The target is a STAS domain-containing protein from Piscirickettsiaceae.

Target sequence: MNNFHAIHSGDTLTITLPRSFNMASYEAFNTAYQAGKGTTEYYVLDFAQTHHLDSAALGLLLLLREHLDGQGQRIKLINLSESVERTLHTAQFQTLFDIPELSTQV

Starting antibody Fv, numbered sequentially along each chain: VH: QVQLRESGPGLVKPSQTLSLTCTVSGDSSNFNNYNWNWIRQRPGRGLEWIGYILPSGSTRYNPSLRSRIAISLETAKNQLSLRLSSVSAADTAIYYCAREVLVELSGGLGFLLDFWGQGTLVTVSS VL: DIQMTQSPSSLSASVGDRVTITCRASHNIDNSLNWYQQKPGKAPKLLIYAASNLASGVPSRFSGSGSRTDFTLTISSLQPEDFAAYYCQQDLNAPFTFGQGTRLEIK

A model of the two together, with the target as the first chain:
Amino acid sequence: MNNFHAIHSGDTLTITLPRSFNMASYEAFNTAYQAGKGTTEYYVLDFAQTHHLDSAALGLLLLLREHLDGQGQRIKLINLSESVERTLHTAQFQTLFDIPELSTQV
Amino acid sequence: QVQLRESGPGLVKPSQTLSLTCTVSGDSSNFNNYNWNWIRQRPGRGLEWIGYILPSGSTRYNPSLRSRIAISLETAKNQLSLRLSSVSAADTAIYYCAREVLVELSGGLGFLLDFWGQGTLVTVSS
Amino acid sequence: DIQMTQSPSSLSASVGDRVTITCRASHNIDNSLNWYQQKPGKAPKLLIYAASNLASGVPSRFSGSGSRTDFTLTISSLQPEDFAAYYCQQDLNAPFTFGQGTRLEIK
């Protein structure tokens, strides 16, 4: 069972990601963020439960970014495990998304 | 082909700072495509991870050593360094640097230490 | 810290034997387990990553299995060059801890 939870609060949609975020997550993830179309300005992806992601998961993140016309500053990734943080940093995702734990202060 | 080579003094006195350099040469033409690790092997003990550094300069250290470690990059020279302060006989070890690469795995993305230096022995003695 | 316990600590075997070495993690590490080989006076060399994947250039007589907390390295037909020390390592959470090692010797 995918433990996707989506909570709307104002103009922000918060999506809690599952323990393994991979290609099997595609439909649930797509459904979760598509539900925010028209009303959501900011997307928060909560990795608190997430231990593993694969290259397909990186692609799913990029699809969300594409859904927002490349406006990655509207997507915030939070509560990264050390493993996930290192993966995203190595892939240079801090240049594509708002990742507070990897951001140098502007 | 990639080569890593550790260098530094073989003998360090107690309470001083151990300083090592790892020089990367060969086909590893983009130092910034990889993460870099230090590992040591103390006499009669197994391998012990010391820490890593990312191309951005971001570091992560073994908590048991964290207050005494500094890892840094000298990208223009394809070098990384390790400083370990306030050494004692317990820090006598062979020190290795290693390259870390991100790979796709059946269970997800992971990191491998695919190339290691030959190691350098550091003895802490009066 | 996640502790890694290898068994046995040493092992004597003959060329051609099938050898197994086990590694147990104190916590569920899923498949975040690597195996290294270290010959005397040499640096460790990666053999197996993510519990079961052969590293580049590693002979097919080496295999890894297991998940969660219990892992096994197998050498199906021991060769003279396989006499070495073997280490498991978890890479899920820092500090990335190693097992204490298994010394494989010629009988």
């Amino acid at each position: 069972m995918n433990n996707f939870h989506a909570i709307h609060s104002g103009d922000t949609l918060t999506i809690t990601l599952p323990r393994s975020f991979n290609m099997a997550s595609y439909e649930a993830f797509n459904t979760a963020y598509q539900a925010g179309k028209g009303t959501t300005e900011y997307y928060v992806l909560d990795f608190a439960q997430t231990h593993h992601l694969d290259s397909a998961a990186l692609g799913l993140l990029l699809l969300l970014r594409e859904h927002l016309d490349g406006q990655g500053q509207r997507i915030k990734l939070i509560n990264l495990s050390e493993s996930v943080e290192r993966t995203l940093h190595t892939a240079q995702f801090q240049t594509l998304f708002d990742i507070p734990e990897l951001s140098t202060q502007v | 082909q990639v080569q890593l080579r550790e260098s530094g003094p073989g003998l360090v006195k107690p309470s001083q700072t151990l300083s090592l350099t790892c020089t990367v040469s060969g086909d590893s033409s983009n130092f910034n495509n990889y993460n870099w690790n230090w590992i040591r092997q103390r006499p009669g003990r197994g391998l012990e991870w010391i820490g890593y550094i990312l191309p951005s300069g971001s570091t992560r250290y073994n908590p048991s050593l964290r207050s005494r470690i500094a890892i840094s990059l000298e990208t223009a020279k394809n070098q990384l360094s390790l400083r370990l302060s306030s050494v004692s006989a317990a820090d006598t070890a062979i020190y290795y640097c290693a390259r870390e690469v991100l790979v796709e795995l059946s269970g997800g993305l992971g990191f491998l230490l695919d190339f290691w230096g030959q190691g350098t022995l550091v003895t802490v003695s009066s | 810290d996640i502790q890694m316990t290898q068994s046995p600590s040493s092992l004597s075997a003959s060329v051609g034997d099938r050898v197994t070495i086990t590694c147990r993690a104190s916590h569920n590490i899923d498949n975040s387990l690597n195996w290294y080989q270290q010959k005397p006076g040499k640096a460790p060399k990666l053999l197996i990553y993510a519990a079961s994947n052969l590293a580049s250039g590693v002979p097919s007589r080496f295999s890894g299995s297991g998940s969660r907390t219990d892992f096994t390295l197998t050498i199906s037909s021991l060769q003279p060059e396989d006499f070495a020390a073997y280490y498991c390592q978890q890479d899920l959470n820092a500090p990335f801890t190693f097992g204490q090692g298994t010394r494989l010797e010629i009988k």

Every structure and outcome here reflects a computed view of the interface, not a laboratory measurement.

In round 1, light D30→W is expected to lower affinity for the target sharply. In the starting design, this CDR-L1 aspartate forms a salt bridge with target R19 and both hydrogen bonds to and rests against target H52. With tryptophan, the prediction cannot place the antibody reliably, so the new contacts are unknown. A bulky, neutral ring probably suits this polar spot less than a small acid does. The starting design remains the reference, the best design so far.

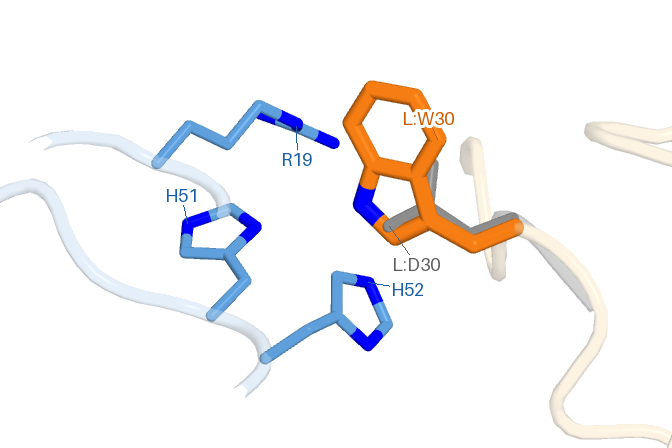
Light D30→W is laid onto the earlier pose near target R19, H51 and H52, with the old side chain gray, the new one orange and target residues blue. The close-ups each come from a single predicted structure, whose polar contacts are dashed; the text counts only contacts that most of the models share.

Round 2 pairs heavy P55→Q with light L92→A, and the variant is predicted to be a better binder than the reference. Heavy P55 in CDR-H2 has no lasting contact, whereas glutamine hydrogen bonds to the backbone of target T90. In CDR-L3, light L92 only grazes target S83, and alanine grazes E82 and S83. The new hydrogen bond is a plausible cause, but the mutations' effects cannot be separated. Both carry forward.

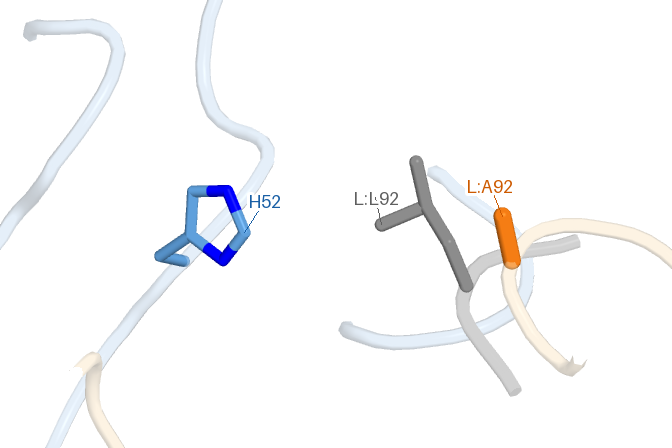
Light L92→A is shown with target H52.

For heavy E104→S with heavy F111→E in round 3, predicted affinity declines steeply. Both sit in CDR-H3, where E104 hydrogen bonds to target S55, including its backbone, and F111 lies against target R86, T87 and T90. The variant has no dependable pose. Shortening one side chain and putting a charge in place of a packed ring could each do harm, and neither mutation is kept.

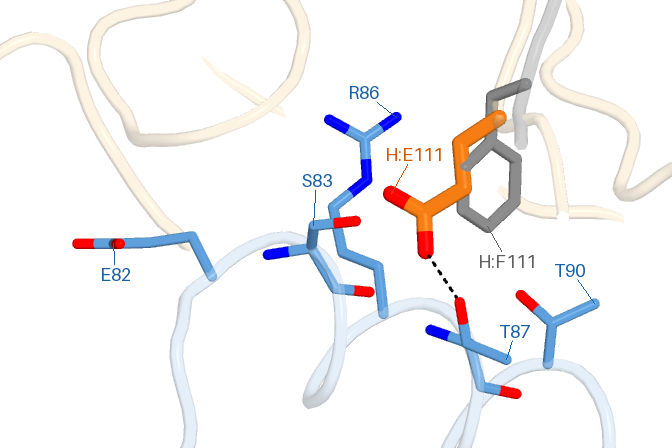
Heavy F111→E is shown with target E82, S83, R86, T87 and T90.

Once heavy L54→W is made in round 4, the antibody is expected to grip the target more loosely than the reference does. This CDR-H2 leucine rests on target H89. Tryptophan keeps that contact, adds a hydrogen bond to H89 and reaches target R86, while heavy S56 loses its packing against H89. The large ring may disturb its neighbors, so added contacts need not mean a better fit. Leucine stays.

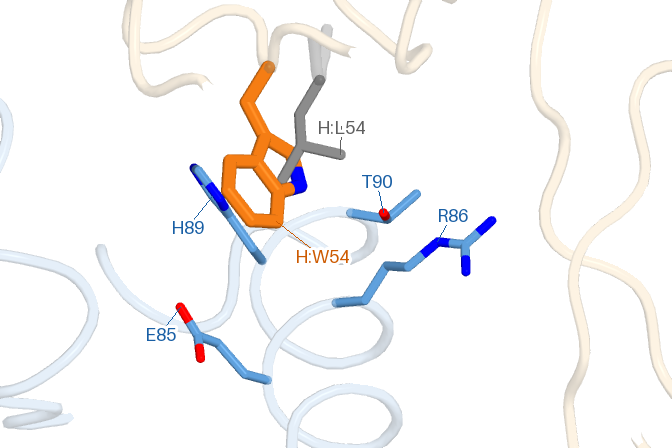
Heavy L54→W is shown with target E85, R86, H89 and T90.

Round 5 tests heavy G110→Y, and the computed verdict is beneficial. The CDR-H3 glycine makes no consistent contact, while tyrosine settles against target H52. Elsewhere, heavy Y52 gains packing against target E82, and heavy E104 moves away from the like charge of target D54. Together these changes seem to outweigh two losses: the salt bridge from heavy R60 to target E82, and the contact of heavy L109 with target T87. Tyrosine joins the reference.

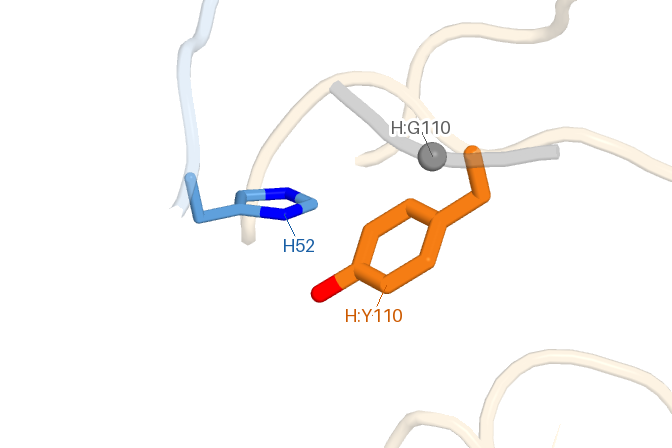
Heavy G110→Y is shown with target H52.

In round 6, the variant with heavy G107→E and heavy L109→F shows better predicted binding. Heavy position 107 only skims target H52 with either residue. At heavy 109, both residues share a backbone hydrogen bond with target L53 and pack against L53 and D54, but phenylalanine also covers target S55, L58 and T87. The broader ring plausibly fills the space between the target's loop and helices, although the glutamate may contribute too. Both CDR-H3 mutations are retained.

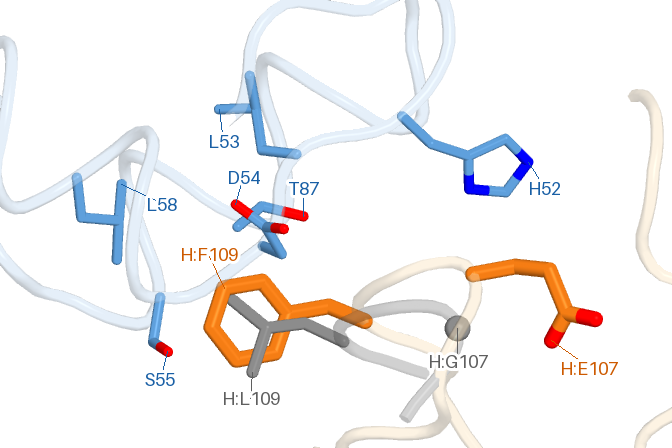
Heavy L109→F and G107→E are shown with target H52, L53, D54, S55, L58 and T87.

In round 7, heavy E104→P with heavy L113→F is expected to lower affinity greatly. Proline gives up the glutamate's hydrogen bonds to target S55 and hardly reaches that residue. Heavy position 113 has no stable contact before or after, while heavy F111 loses touch with target T90. The missing bonds or a reshaped CDR-H3 could be responsible, and the pair is discarded.

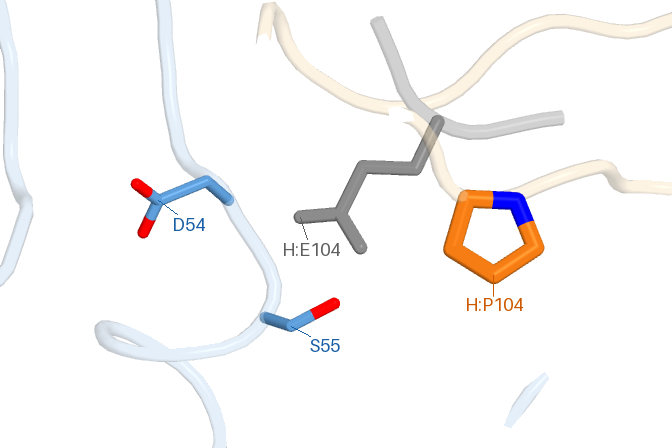
Heavy E104→P is shown with target D54 and S55.

The heavy R60→D variant of round 8 is modelled as a far worse binder than the reference. This CDR-H2 arginine lies against target E82 and forms a salt bridge with target E85. No trustworthy pose emerges for aspartate, but a negative charge facing two glutamates would likely be repelled. Arginine stays.

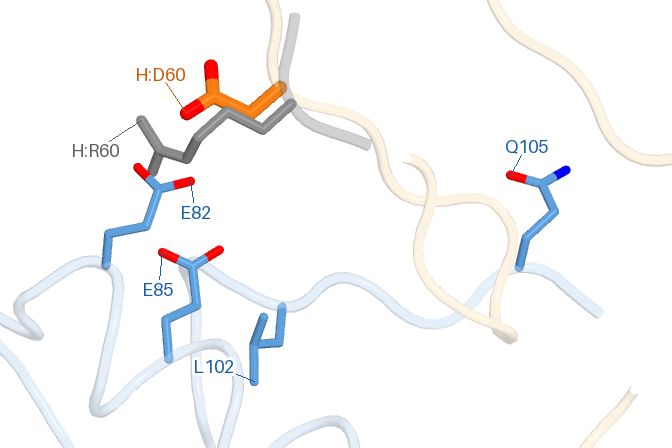
Heavy R60→D is shown with target E82, E85, L102 and Q105.

For heavy Y110→F in round 9, predicted affinity holds roughly steady. Tyrosine packs against target H52, whereas phenylalanine only brushes it. This suggests that the hydroxyl is dispensable and that the earlier gain over glycine does not require close packing on H52. The reference keeps tyrosine.

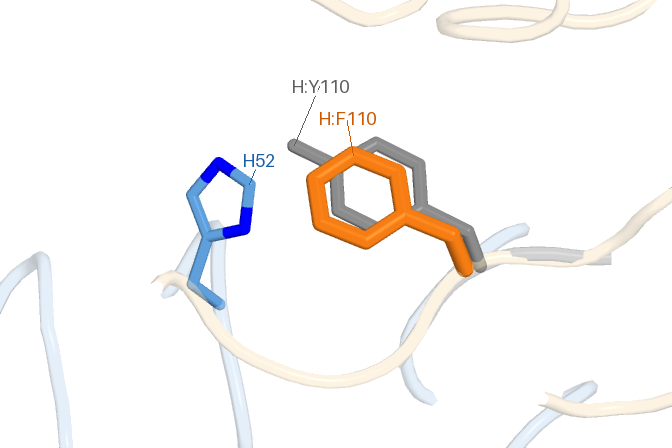
Heavy Y110→F is shown with target H52.

With heavy Y52→F in round 10, the antibody is expected to hold the target about as tightly as the reference does. The CDR-H2 tyrosine hydrogen bonds to target E82 and packs against E82 and R86. Phenylalanine lets go of E82 but keeps R86 and picks up target L102, apparently an even trade. The mutation is not carried forward.

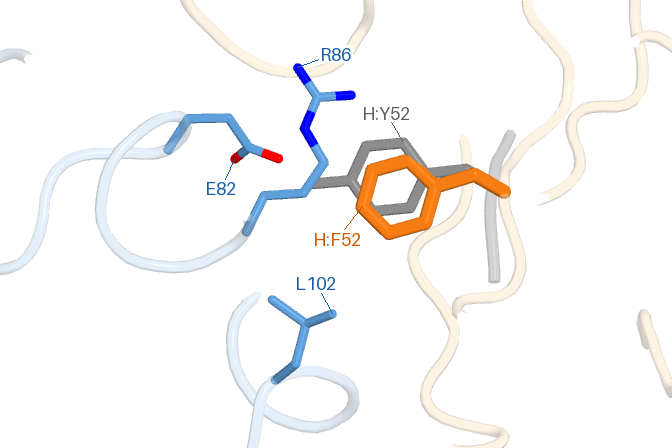
Heavy Y52→F is shown with target E82, R86 and L102.

Round 11 combines heavy R60→I with heavy F111→L, and the computed verdict is strongly detrimental. Isoleucine loses the arginine's contacts with target E82 and E85. Leucine still meets target R86 but no longer covers T87 and T90. Both mutations thin the contacts along the same helix, so neither can be singled out, and both are dropped.

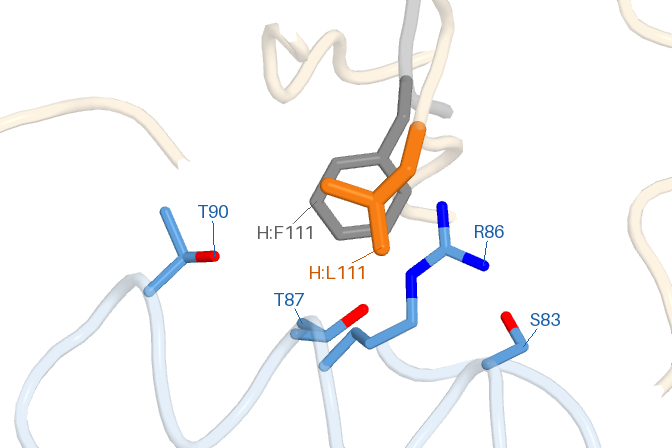
Heavy F111→L is shown with target S83, R86, T87 and T90.

In round 12, the light N93→D variant shows better predicted binding. The CDR-L3 asparagine has no persistent contact, and aspartate sits near target E82, a normally unfavorable pairing of like charges. Light D30 gains a hydrogen bond to target H51, while heavy S56 loses one to target H89 and heavy F111 loses its packing against target T90. These contacts do not explain the improvement. The variant becomes the reference.

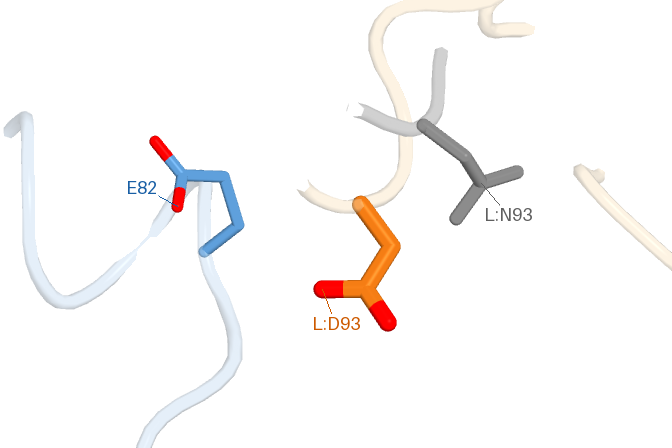
Light N93→D is shown with target E82.

In round 13, heavy F109→L with light D91→E is expected to lower affinity. Leucine preserves the backbone hydrogen bonds to target H52 and L53, but its packing shrinks to D54 alone. In CDR-L3, the longer glutamate turns a glancing contact with target R86 into a salt bridge. That bridge may be too little to offset the lost packing, and neither mutation is kept.

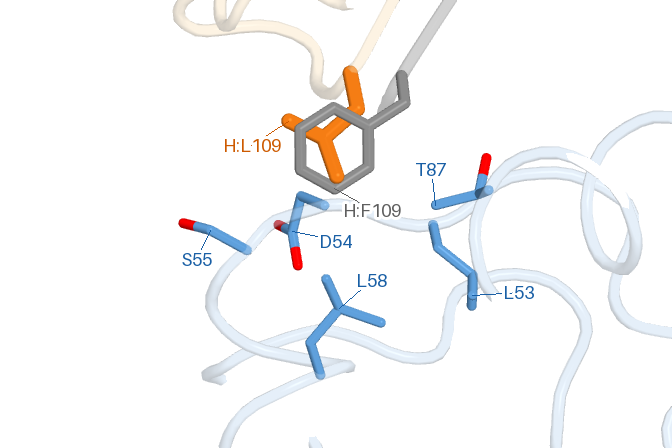
Heavy F109→L is shown with target L53, D54, S55, L58 and T87.

Round 14 joins heavy Y52→F to heavy E107→K, giving a worse predicted binder than the reference. Phenylalanine retains packing against target R86 and L102 but loses the hydrogen bond to E82. Lysine, like glutamate, merely skims target H52, and light D30 loses its salt bridge with target R19. Since heavy Y52→F is neutral in round 10, suspicion falls on the charge reversal, though the reference has changed in between. The pair is set aside.

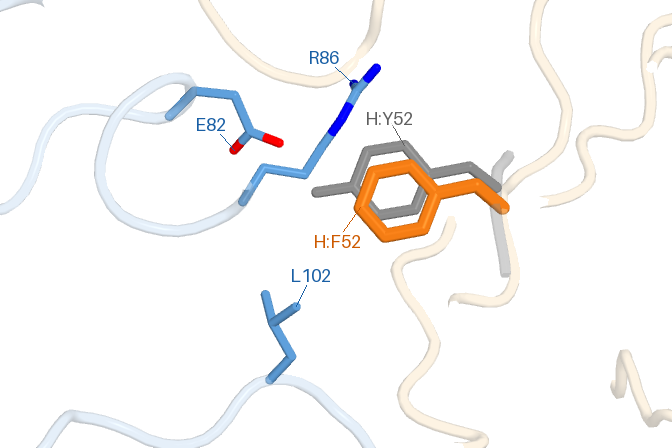
Heavy Y52→F is shown with target E82, R86 and L102.

For heavy E104→D in round 15, predicted affinity declines sharply. Glutamate packs against target D54 despite their shared charge and hydrogen bonds to target S55, whereas aspartate scarcely reaches S55. Heavy Y110 also loses its packing against target H52, and heavy R60 its salt bridge with target E82. Because the charge is unchanged, reach is the likely issue, which also fits the variants carrying serine or proline here. Glutamate stays.

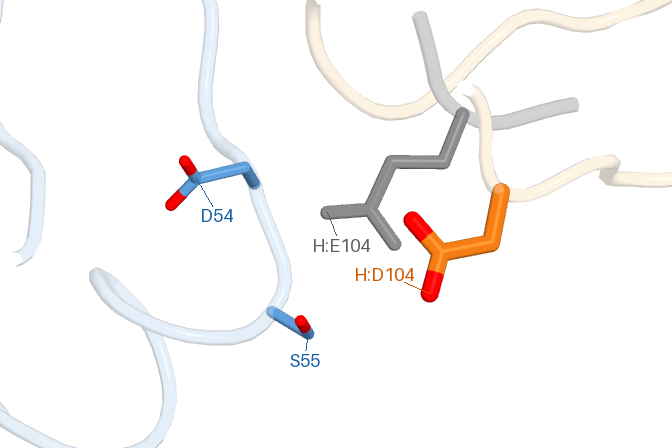
Heavy E104→D is shown with target D54 and S55.

Once heavy F109→L is made alone in round 16, the antibody is expected to grip more loosely than the reference does. The backbone hydrogen bonds and the contact with target D54 survive, but packing against target L53, S55, L58 and T87 disappears. This isolates the value of phenylalanine and supports the reading of rounds 6 and 13. The reference is unchanged.

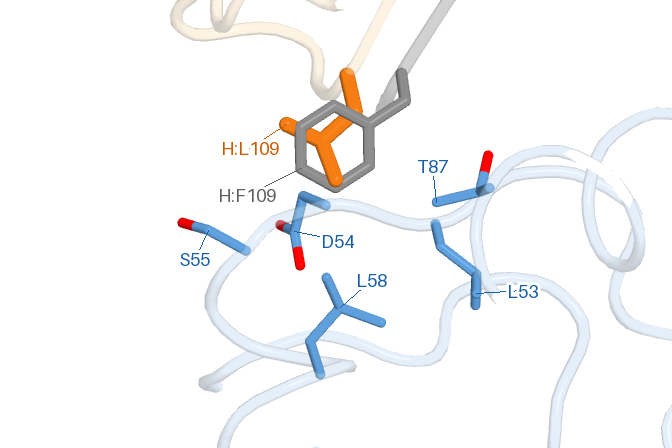
Heavy F109→L is shown with target L53, D54, S55, L58 and T87.

The best design overall comes from round 12 and is predicted to bind far better than the start. It carries heavy P55→Q, G107→E, L109→F and G110→Y, with light L92→A and N93→D.

Final sequence: VH: QVQLRESGPGLVKPSQTLSLTCTVSGDSSNFNNYNWNWIRQRPGRGLEWIGYILQSGSTRYNPSLRSRIAISLETAKNQLSLRLSSVSAADTAIYYCAREVLVELSEGFYFLLDFWGQGTLVTVSS VL: DIQMTQSPSSLSASVGDRVTITCRASHNIDNSLNWYQQKPGKAPKLLIYAASNLASGVPSRFSGSGSRTDFTLTISSLQPEDFAAYYCQQDADAPFTFGQGTRLEIK

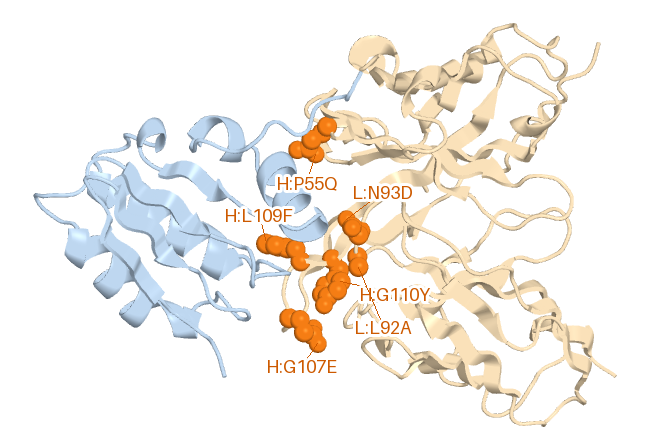
The final complex is shown with the target pale blue, the antibody pale orange and the side chains that differ from the start as orange spheres.

For this target, the predictions favor a CDR-H3 that fits closely along target H52 to S55. That means phenylalanine at heavy 109 for broad packing, glutamate at heavy 104 to reach target S55, and either tyrosine or phenylalanine at heavy 110. Along the target helix from E82 to T90, they favor arginine at heavy 60 facing the glutamates, tyrosine or phenylalanine at heavy 52, and probably phenylalanine at heavy 111, which is changed only in pairs. Heavy E100 bridges to target R86 and heavy N35 hydrogen bonds to target T90, though neither is tested. On the light chain, the predictions favor aspartate at 30 opposite target R19 and, for unclear reasons, at 93.

They argue against tryptophan at light 30 or heavy 54, shorter side chains at heavy 104 or 109, an acid at heavy 60, and possibly lysine at heavy 107.